# An antibody Fv against a Sphingomonas DUF6973 protein

The target was a DUF6973 domain-containing protein from an unclassified Sphingomonas, possibly a single domain of a longer chain. The binder was an antibody Fv. All structures and binding outcomes described here came from computation, and none was measured.

Target sequence: MTEMENMVRRHPMETYRAWRLAEDSKAAVEERFPREERWNGPGDAYRHLRWNFAMTQSIGKEAAEAYADSHEADGGQPANEREMDLRNNRLGRAMAVDPRFQSLMPDAAAELALRKGWLHGLQR

Starting design: VH: QVQLKESGPGILQPSQTLSLTCSFSGFSLSADFVDVSWIRQPSGKGLEWLAHINSYDNKFYNPSLKSRLKISKDTSNNQVFLKITSVDTADTATYYCVQDLPDYWGQGTSVTVSS VL: DIVLTQSPGSLAVSLGQRATISCRASESVSSSTYLFIHWYQQKPGQPPKLLIYRASNRASGIPDRFSGSGSRTDFTLTINPVEADDVATYYCQQSFDFPWTFGAGTKLEIK

The two are predicted to dock like this:
Amino acid sequence: MTEMENMVRRHPMETYRAWRLAEDSKAAVEERFPREERWNGPGDAYRHLRWNFAMTQSIGKEAAEAYADSHEADGGQPANEREMDLRNNRLGRAMAVDPRFQSLMPDAAAELALRKGWLHGLQR
Amino acid sequence: QVQLKESGPGILQPSQTLSLTCSFSGFSLSADFVDVSWIRQPSGKGLEWLAHINSYDNKFYNPSLKSRLKISKDTSNNQVFLKITSVDTADTATYYCVQDLPDYWGQGTSVTVSS
Amino acid sequence: DIVLTQSPGSLAVSLGQRATISCRASESVSSSTYLFIHWYQQKPGQPPKLLIYRASNRASGIPDRFSGSGSRTDFTLTINPVEADDVATYYCQQSFDFPWTFGAGTKLEIK
């Protein structure tokens, strides 16, 4: 049984919220980044951070980490790409519990991280 | 009570390497979201951003000086460093280190490159 | 590089009057969420001090007579009323994209 299947069975509403926030984050990237930046670029980093920030606000840091880790474990990406995604995921969760950022909207947090150069895996 | 203090050689000669140190007190460089920039200002002139290093060891450089700049940090000693190779008189300025979230500036260190 | 053009280069204002300082960016420094323009005050022999961040937010301890406004490429710092302590050089700065850049500065003097 996959990690995601176990999560759906134990916590169906948290899983639904995590999925909805993933879709919102994909939509946010489509609105803000050209197509060539959405895959393995600034848009992808933005999406991972935004998702984890929003999940932490909605279902808490521990649940957000579990869903993000399950997504990366199931993705089949090369190890270096998965490492960058995990770093951006952790960054989003860290921002969401920091008093300086925790009340921001998810897009505001992701934009701030982009402009501060905090996102991992960006080509310059 | 966050304080930043720059230190440097004061005076050096053309072609030498300028080494600057920023020492922090009242805060730890190991904390999340502690970002540091170096900014310089020639006497009577404007401000020029040089380099930036963040908590995640990402580094950014002013492209007009990029080949000459190296920023680094020593988290255990709470210090950030900037090196500028092959200096000339155009590098004469006051050099500031800045933590930009929240916004704290050092008092600056004066550097003169004399012929 | 995003070029910031400040105007005027210098400004003389009577005590109690309004001072207006303009900053124009060579390309937009706005996202859908934020404006990435900041304003600094610098007095001789001192480091710059942050006045306004993200176009319109006063930094901690900055009096209400300092305000900022603008969008996209056109930004304004307003000092109203001007007091003697406001004699300084004012810089705009963008943090939208690396390299971060500053305007050339505007010197404020009292008539």

Binder residues carry the prefix H: for the heavy chain or L: for the light chain, and target residues have no prefix. Numbering runs sequentially along each chain and follows no antibody scheme.

The site had a largely nonpolar side and a charged side. On the first, helical residues L91, A94 and M95 joined loop residues F101 and W118 in a surface covered by the heavy chain. On the second, a helix presented A108 and the charged E111, R115 and K116, mostly to the light chain. Between K116 and W118, G117 offered its backbone for hydrogen bonding.

In each round, a script made one or two mutations in the working design, meaning the best design so far, and the result was compared with it.

## Round 1: H:D35F

The mutation H:D35F, in CDR-H1, was predicted to impair binding. The aspartate had lain against W118 and formed a hydrogen bond with it. The variant could not be placed reliably on the target, so its contacts were unknown. Phenylalanine cannot replace that hydrogen bond, and its ring may also have crowded W118. The starting design remained the working design.

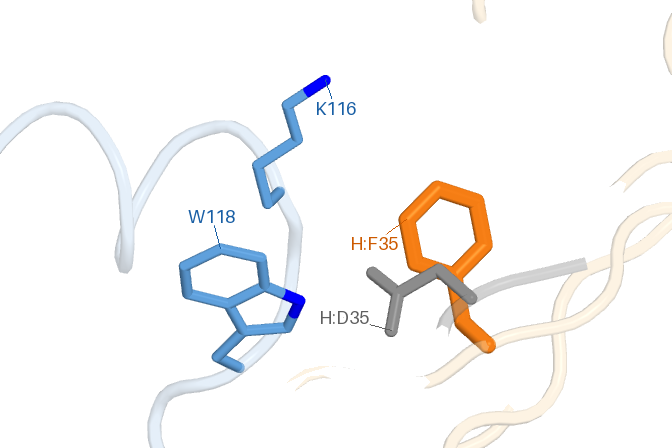
H:D35F beside K116 and W118, with the old side chain in gray, the new one in orange and target residues in blue. Throughout, dashed lines are the polar contacts of just the one model drawn; the discussion ignores those that don't recur across predictions.

## Round 2: H:F33L

Predicted affinity was lower with H:F33L, also in CDR-H1. The phenylalanine had occupied the middle of the nonpolar surface, touching L91, A94, M95, F101 and W118. No dependable bound structure emerged for the variant. Leucine is hydrophobic too, but it probably could not span this surface as a flat aromatic ring did. H:F33 was retained.

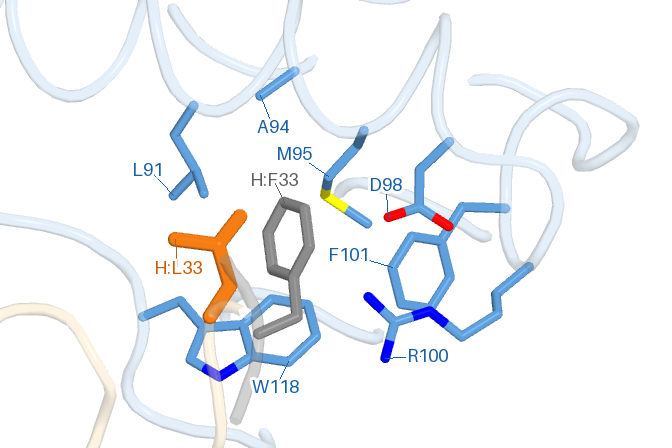
H:F33L, overlaid on the earlier pose, among L91, A94, M95, F101 and W118.

## Round 3: H:D35T and H:L101I

Together, H:D35T in CDR-H1 and H:L101I in CDR-H3 were predicted to impair binding severely. H:D35 had hydrogen-bonded to W118, while H:L101 had rested on F101 and W118 and bonded through its backbone to R100. How the variant would sit was uncertain. Both new side chains branch close to the backbone, which may have spoiled the fit around W118, but their effects could not be separated. Neither was kept.

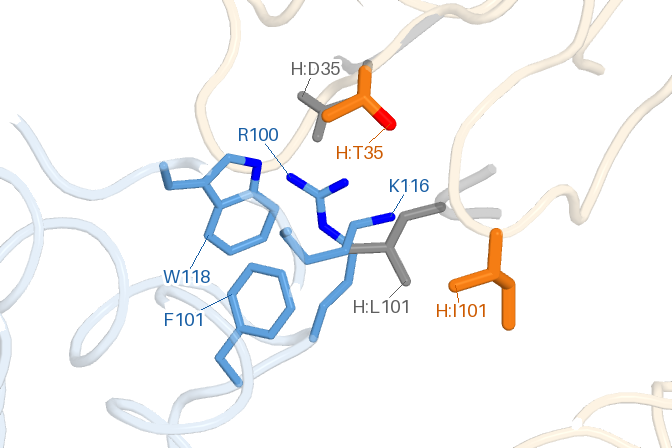
H:L101I and H:D35T, overlaid on the earlier pose, with R100, F101, K116 and W118.

## Round 4: H:D32P

With H:D32P in CDR-H1, predicted affinity was much lower. The aspartate had only grazed A94 and R100, so its contacts did not explain the size of the loss, and the variant had no trustworthy placement. Proline restricts the backbone and removes an amide hydrogen, so it may have distorted the loop carrying H:F33. The mutation was dropped.

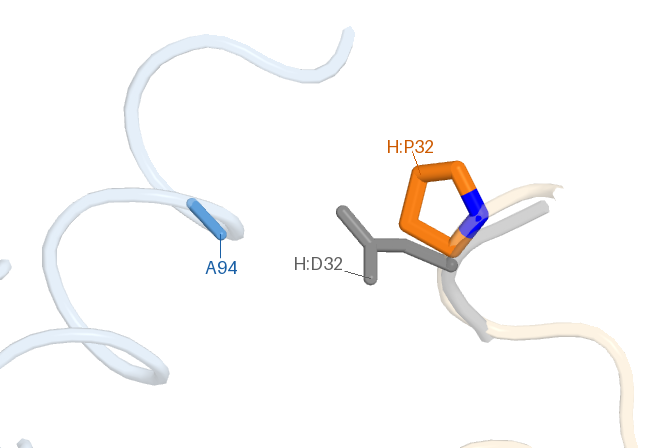
H:D32P near A94.

## Round 5: H:N54L

In CDR-H2, H:N54L was predicted to impair binding. The asparagine had hydrogen-bonded to the G117 backbone and leaned against W118, whereas the contacts of leucine could not be assigned with confidence. A bulkier, nonpolar group was plausibly a poor neighbour for the polar backbone there. The working design stayed as it was.

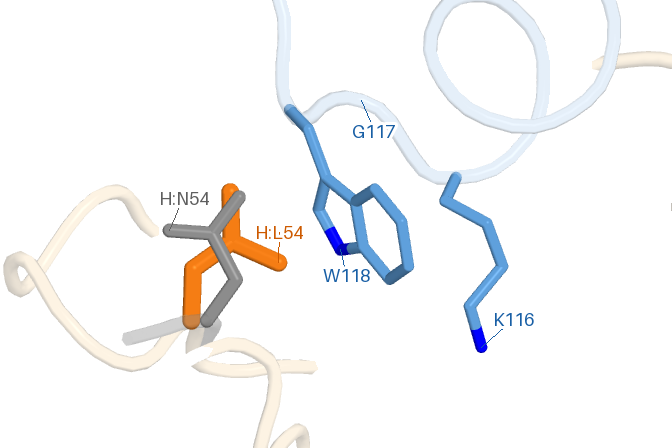
H:N54L next to K116, G117 and W118.

## Round 6: H:F33W

The CDR-H1 mutation H:F33W gave a far lower predicted affinity. Phenylalanine had reached across from L91 and M95 to F101 and W118, but tryptophan yielded no convincing bound arrangement. Since leucine had also fared worse, this surface seemed to select for size and shape as well as hydrophobicity. Phenylalanine again stayed.

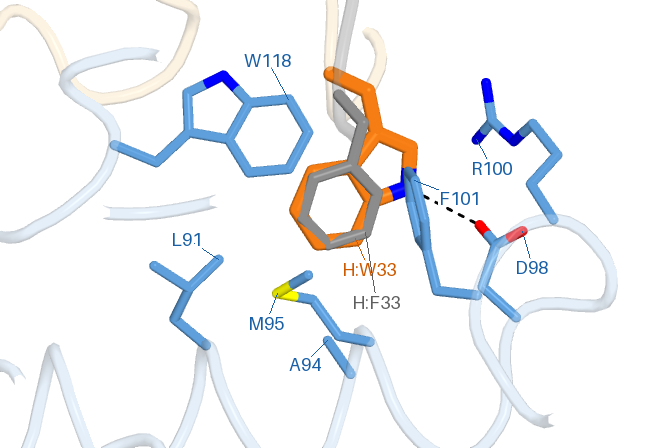
H:F33W surrounded by L91, A94, M95, F101 and W118.

## Round 7: H:D100R

The charge reversal H:D100R, in CDR-H3, was predicted to impair binding greatly. The aspartate had formed a salt bridge with K116. Although the variant's position was unresolved, a likely explanation was that arginine removed this attraction and brought a long, positive side chain close to the lysine. It was discarded.

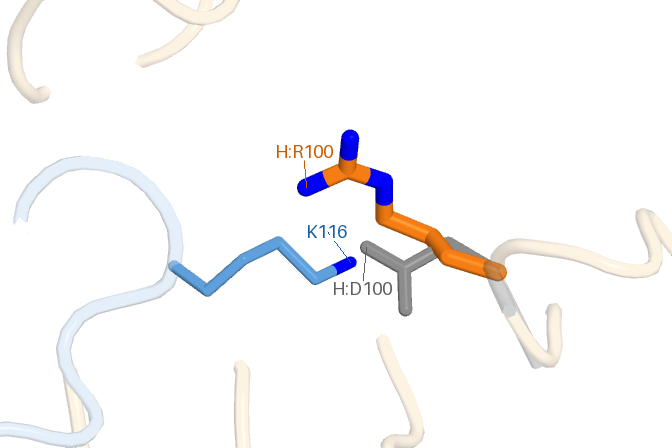
H:D100R, overlaid on the earlier pose, with K116.

## Round 8: L:L35S and L:W100Y

The pair L:L35S in CDR-L1 and L:W100Y in CDR-L3 was predicted to improve binding. Neither leucine nor serine at L:35 made a steady contact with the target. At L:100, tryptophan had only brushed R115 and K116, whereas tyrosine hydrogen-bonded to the R115 backbone. Elsewhere, H:D35 gained a salt bridge with K116, and L:F98 came to rest against G117.

A tyrosine hydroxyl suits the end of a helix, where backbone carbonyls often lack partners. That made L:W100Y the easier mutation to rationalize, but an indirect contribution from L:L35S could not be excluded. Both entered the working design.

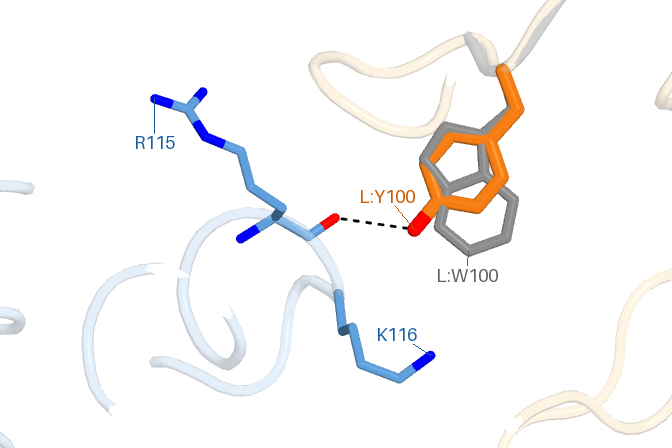
L:W100Y alongside R115 and K116.

## Round 9: H:N54G

Predicted affinity was essentially unchanged by H:N54G in CDR-H2. Glycine gave up the asparagine's contacts with G117 and W118. H:Y56 also lost its contact with W118, and H:D35 its salt bridge with K116. In apparent compensation, H:H52 and H:N58 formed hydrogen bonds to the backbones of K116 and W118, respectively.

The asparagine thus looked dispensable, suggesting that the leucine of round 5 had suffered more from its own bulk or nonpolar character than from a missing bond. The working design kept H:N54.

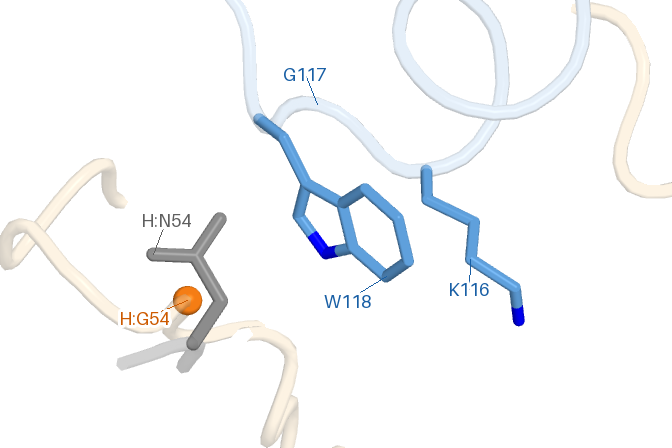
H:N54G with K116, G117 and W118.

## Round 10: L:S95D

L:S95D, in CDR-L3, lowered predicted affinity. The serine had scarcely reached R115, and the aspartate made a new salt bridge with K116. However, H:D35 lost its own bridge to that lysine, and H:F33 exchanged its packing against D98 and R100 for a backbone hydrogen bond to R100. K116 already had acidic partners, so another may not have repaid the cost of removing its charge from water. Serine was retained.

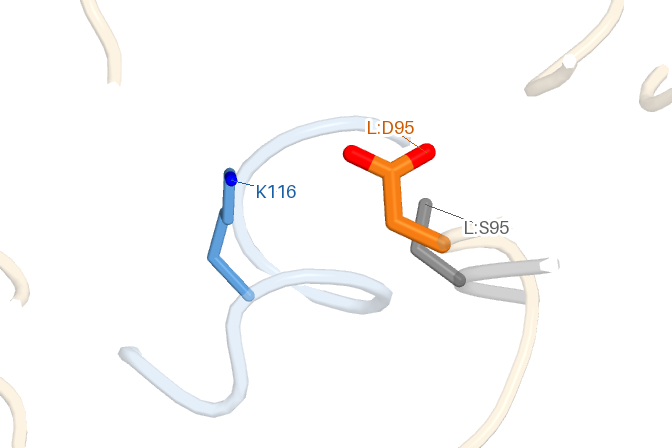
L:S95D near K116.

## Round 11: L:F96N

The neighbouring CDR-L3 mutation L:F96N was predicted to impair binding. Phenylalanine had both lain along R115 and bonded to it through the binder's backbone, while asparagine offered hydrogen bonding alone. L:S32 gained a hydrogen bond to E111, but L:F36 lost its packing there, as did H:F33 at D98 and R100. Arginine's flat guanidinium group and aliphatic stem pair well with aromatic rings, which may explain the preference. L:F96 stayed.

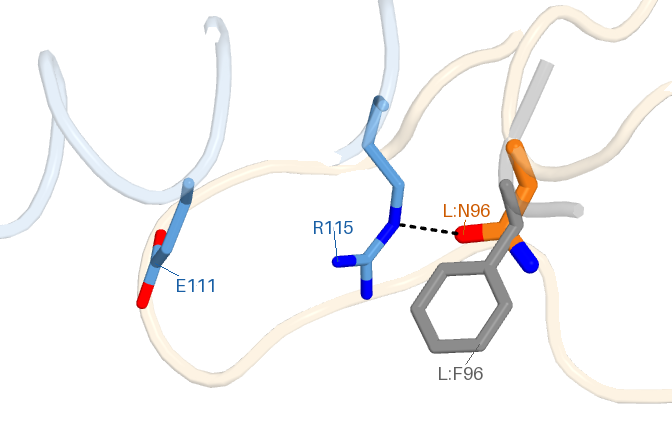
L:F96N with E111 and R115.

## Round 12: L:T33V and L:F98Y

Predicted affinity was lower when L:T33V in CDR-L1 was combined with L:F98Y in CDR-L3. Valine preserved the threonine's contact with A108 and added D107. Tyrosine only skimmed R115 and K116, where phenylalanine had sat against K116 and G117. H:F60 also lost contact with G117, and H:F33 made the same exchange as in round 10. The added hydroxyl may have loosened the fit around G117, though neither mutation was tested alone. Both were set aside.

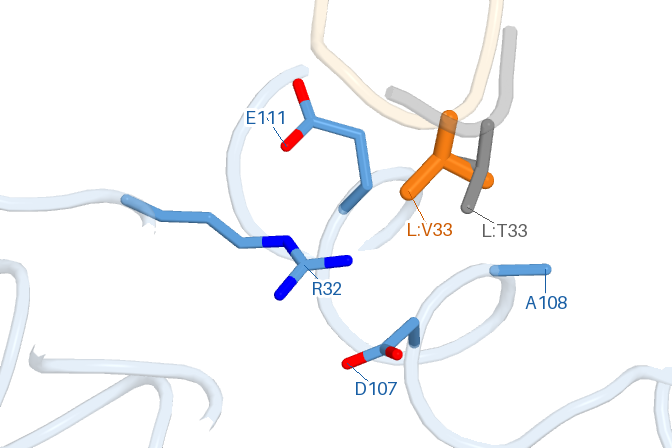
L:T33V among R32, D107, A108 and E111.

## Round 13: L:S31G

L:S31G, in CDR-L1, was predicted to improve binding. Serine had pressed against E111, and glycine hardly met it. The gains appeared next door: L:S32 hydrogen-bonded to E111 through both side chain and backbone, and L:T33 did so through its backbone. Glycine's small size and flexibility probably let the loop settle around the carboxylate. The salt bridge between H:D35 and K116 disappeared, suggesting that it was not essential. The mutation joined the working design.

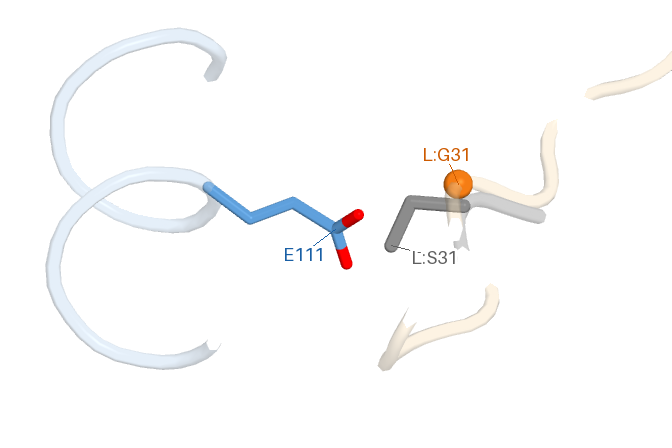
L:S31G beside E111.

## Round 14: H:D100E and L:T33G

Combining H:D100E in CDR-H3 with L:T33G in CDR-L1 gave a lower predicted affinity. Glutamate maintained the salt bridge with K116, H:D35 regained its own, and H:F33 traded contact with D98 for a backbone hydrogen bond to R100. Glycine lost the threonine's contacts with A108 and E111, and the backbones of L:S32 and L:Y34 also released E111. These losses pointed to a disrupted CDR-L1, although the longer acid at H:100 could have contributed. Neither mutation was adopted.

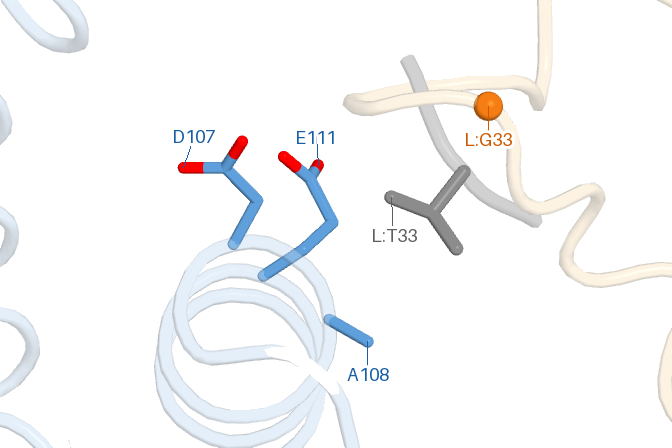
L:T33G with D107, A108 and E111.

## The final design

The best design carried L:S31G, L:L35S and L:W100Y, with the heavy chain unchanged. Its predicted affinity was much higher than that of the starting design, and its interface was modelled with moderate confidence.

Final design: VH: QVQLKESGPGILQPSQTLSLTCSFSGFSLSADFVDVSWIRQPSGKGLEWLAHINSYDNKFYNPSLKSRLKISKDTSNNQVFLKITSVDTADTATYYCVQDLPDYWGQGTSVTVSS VL: DIVLTQSPGSLAVSLGQRATISCRASESVSGSTYSFIHWYQQKPGQPPKLLIYRASNRASGIPDRFSGSGSRTDFTLTINPVEADDVATYYCQQSFDFPYTFGAGTKLEIK

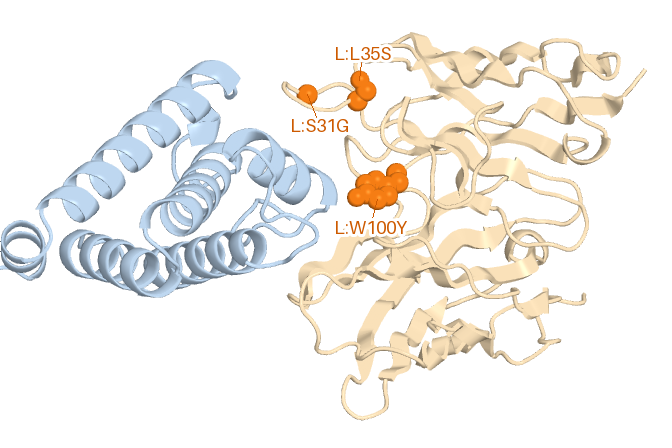
The whole final complex, with the target in pale blue, the binder in pale orange and side chains that differ from the start as orange spheres.

## What this target wanted from a binder

On the nonpolar side, the predictions favored phenylalanine at H:33 over both a smaller and a larger hydrophobic residue. Around it, H:Y56 and H:L101 supplied packing for W118, and H:D35 supplied a hydrogen bond. Beside G117, H:54 accepted asparagine or glycine more readily than leucine.

On the charged side, they favored an acid at H:100 for K116 and, less certainly, phenylalanine at L:98 against K116 and G117. R115 was met by an aromatic ring at L:96, a salt bridge from L:D97 and a hydrogen bond from L:Y100 to its backbone. E111 was best served by the CDR-L1 backbone from L:S32 to L:Y34, with glycine at L:31.

The predictions argued against proline at H:32, a bulky ring at H:35, positive charge at H:100 and an extra acid at L:95. Overall, they favored preserving the heavy chain's fit around W118 while letting the light chain form hydrogen bonds along the charged helix.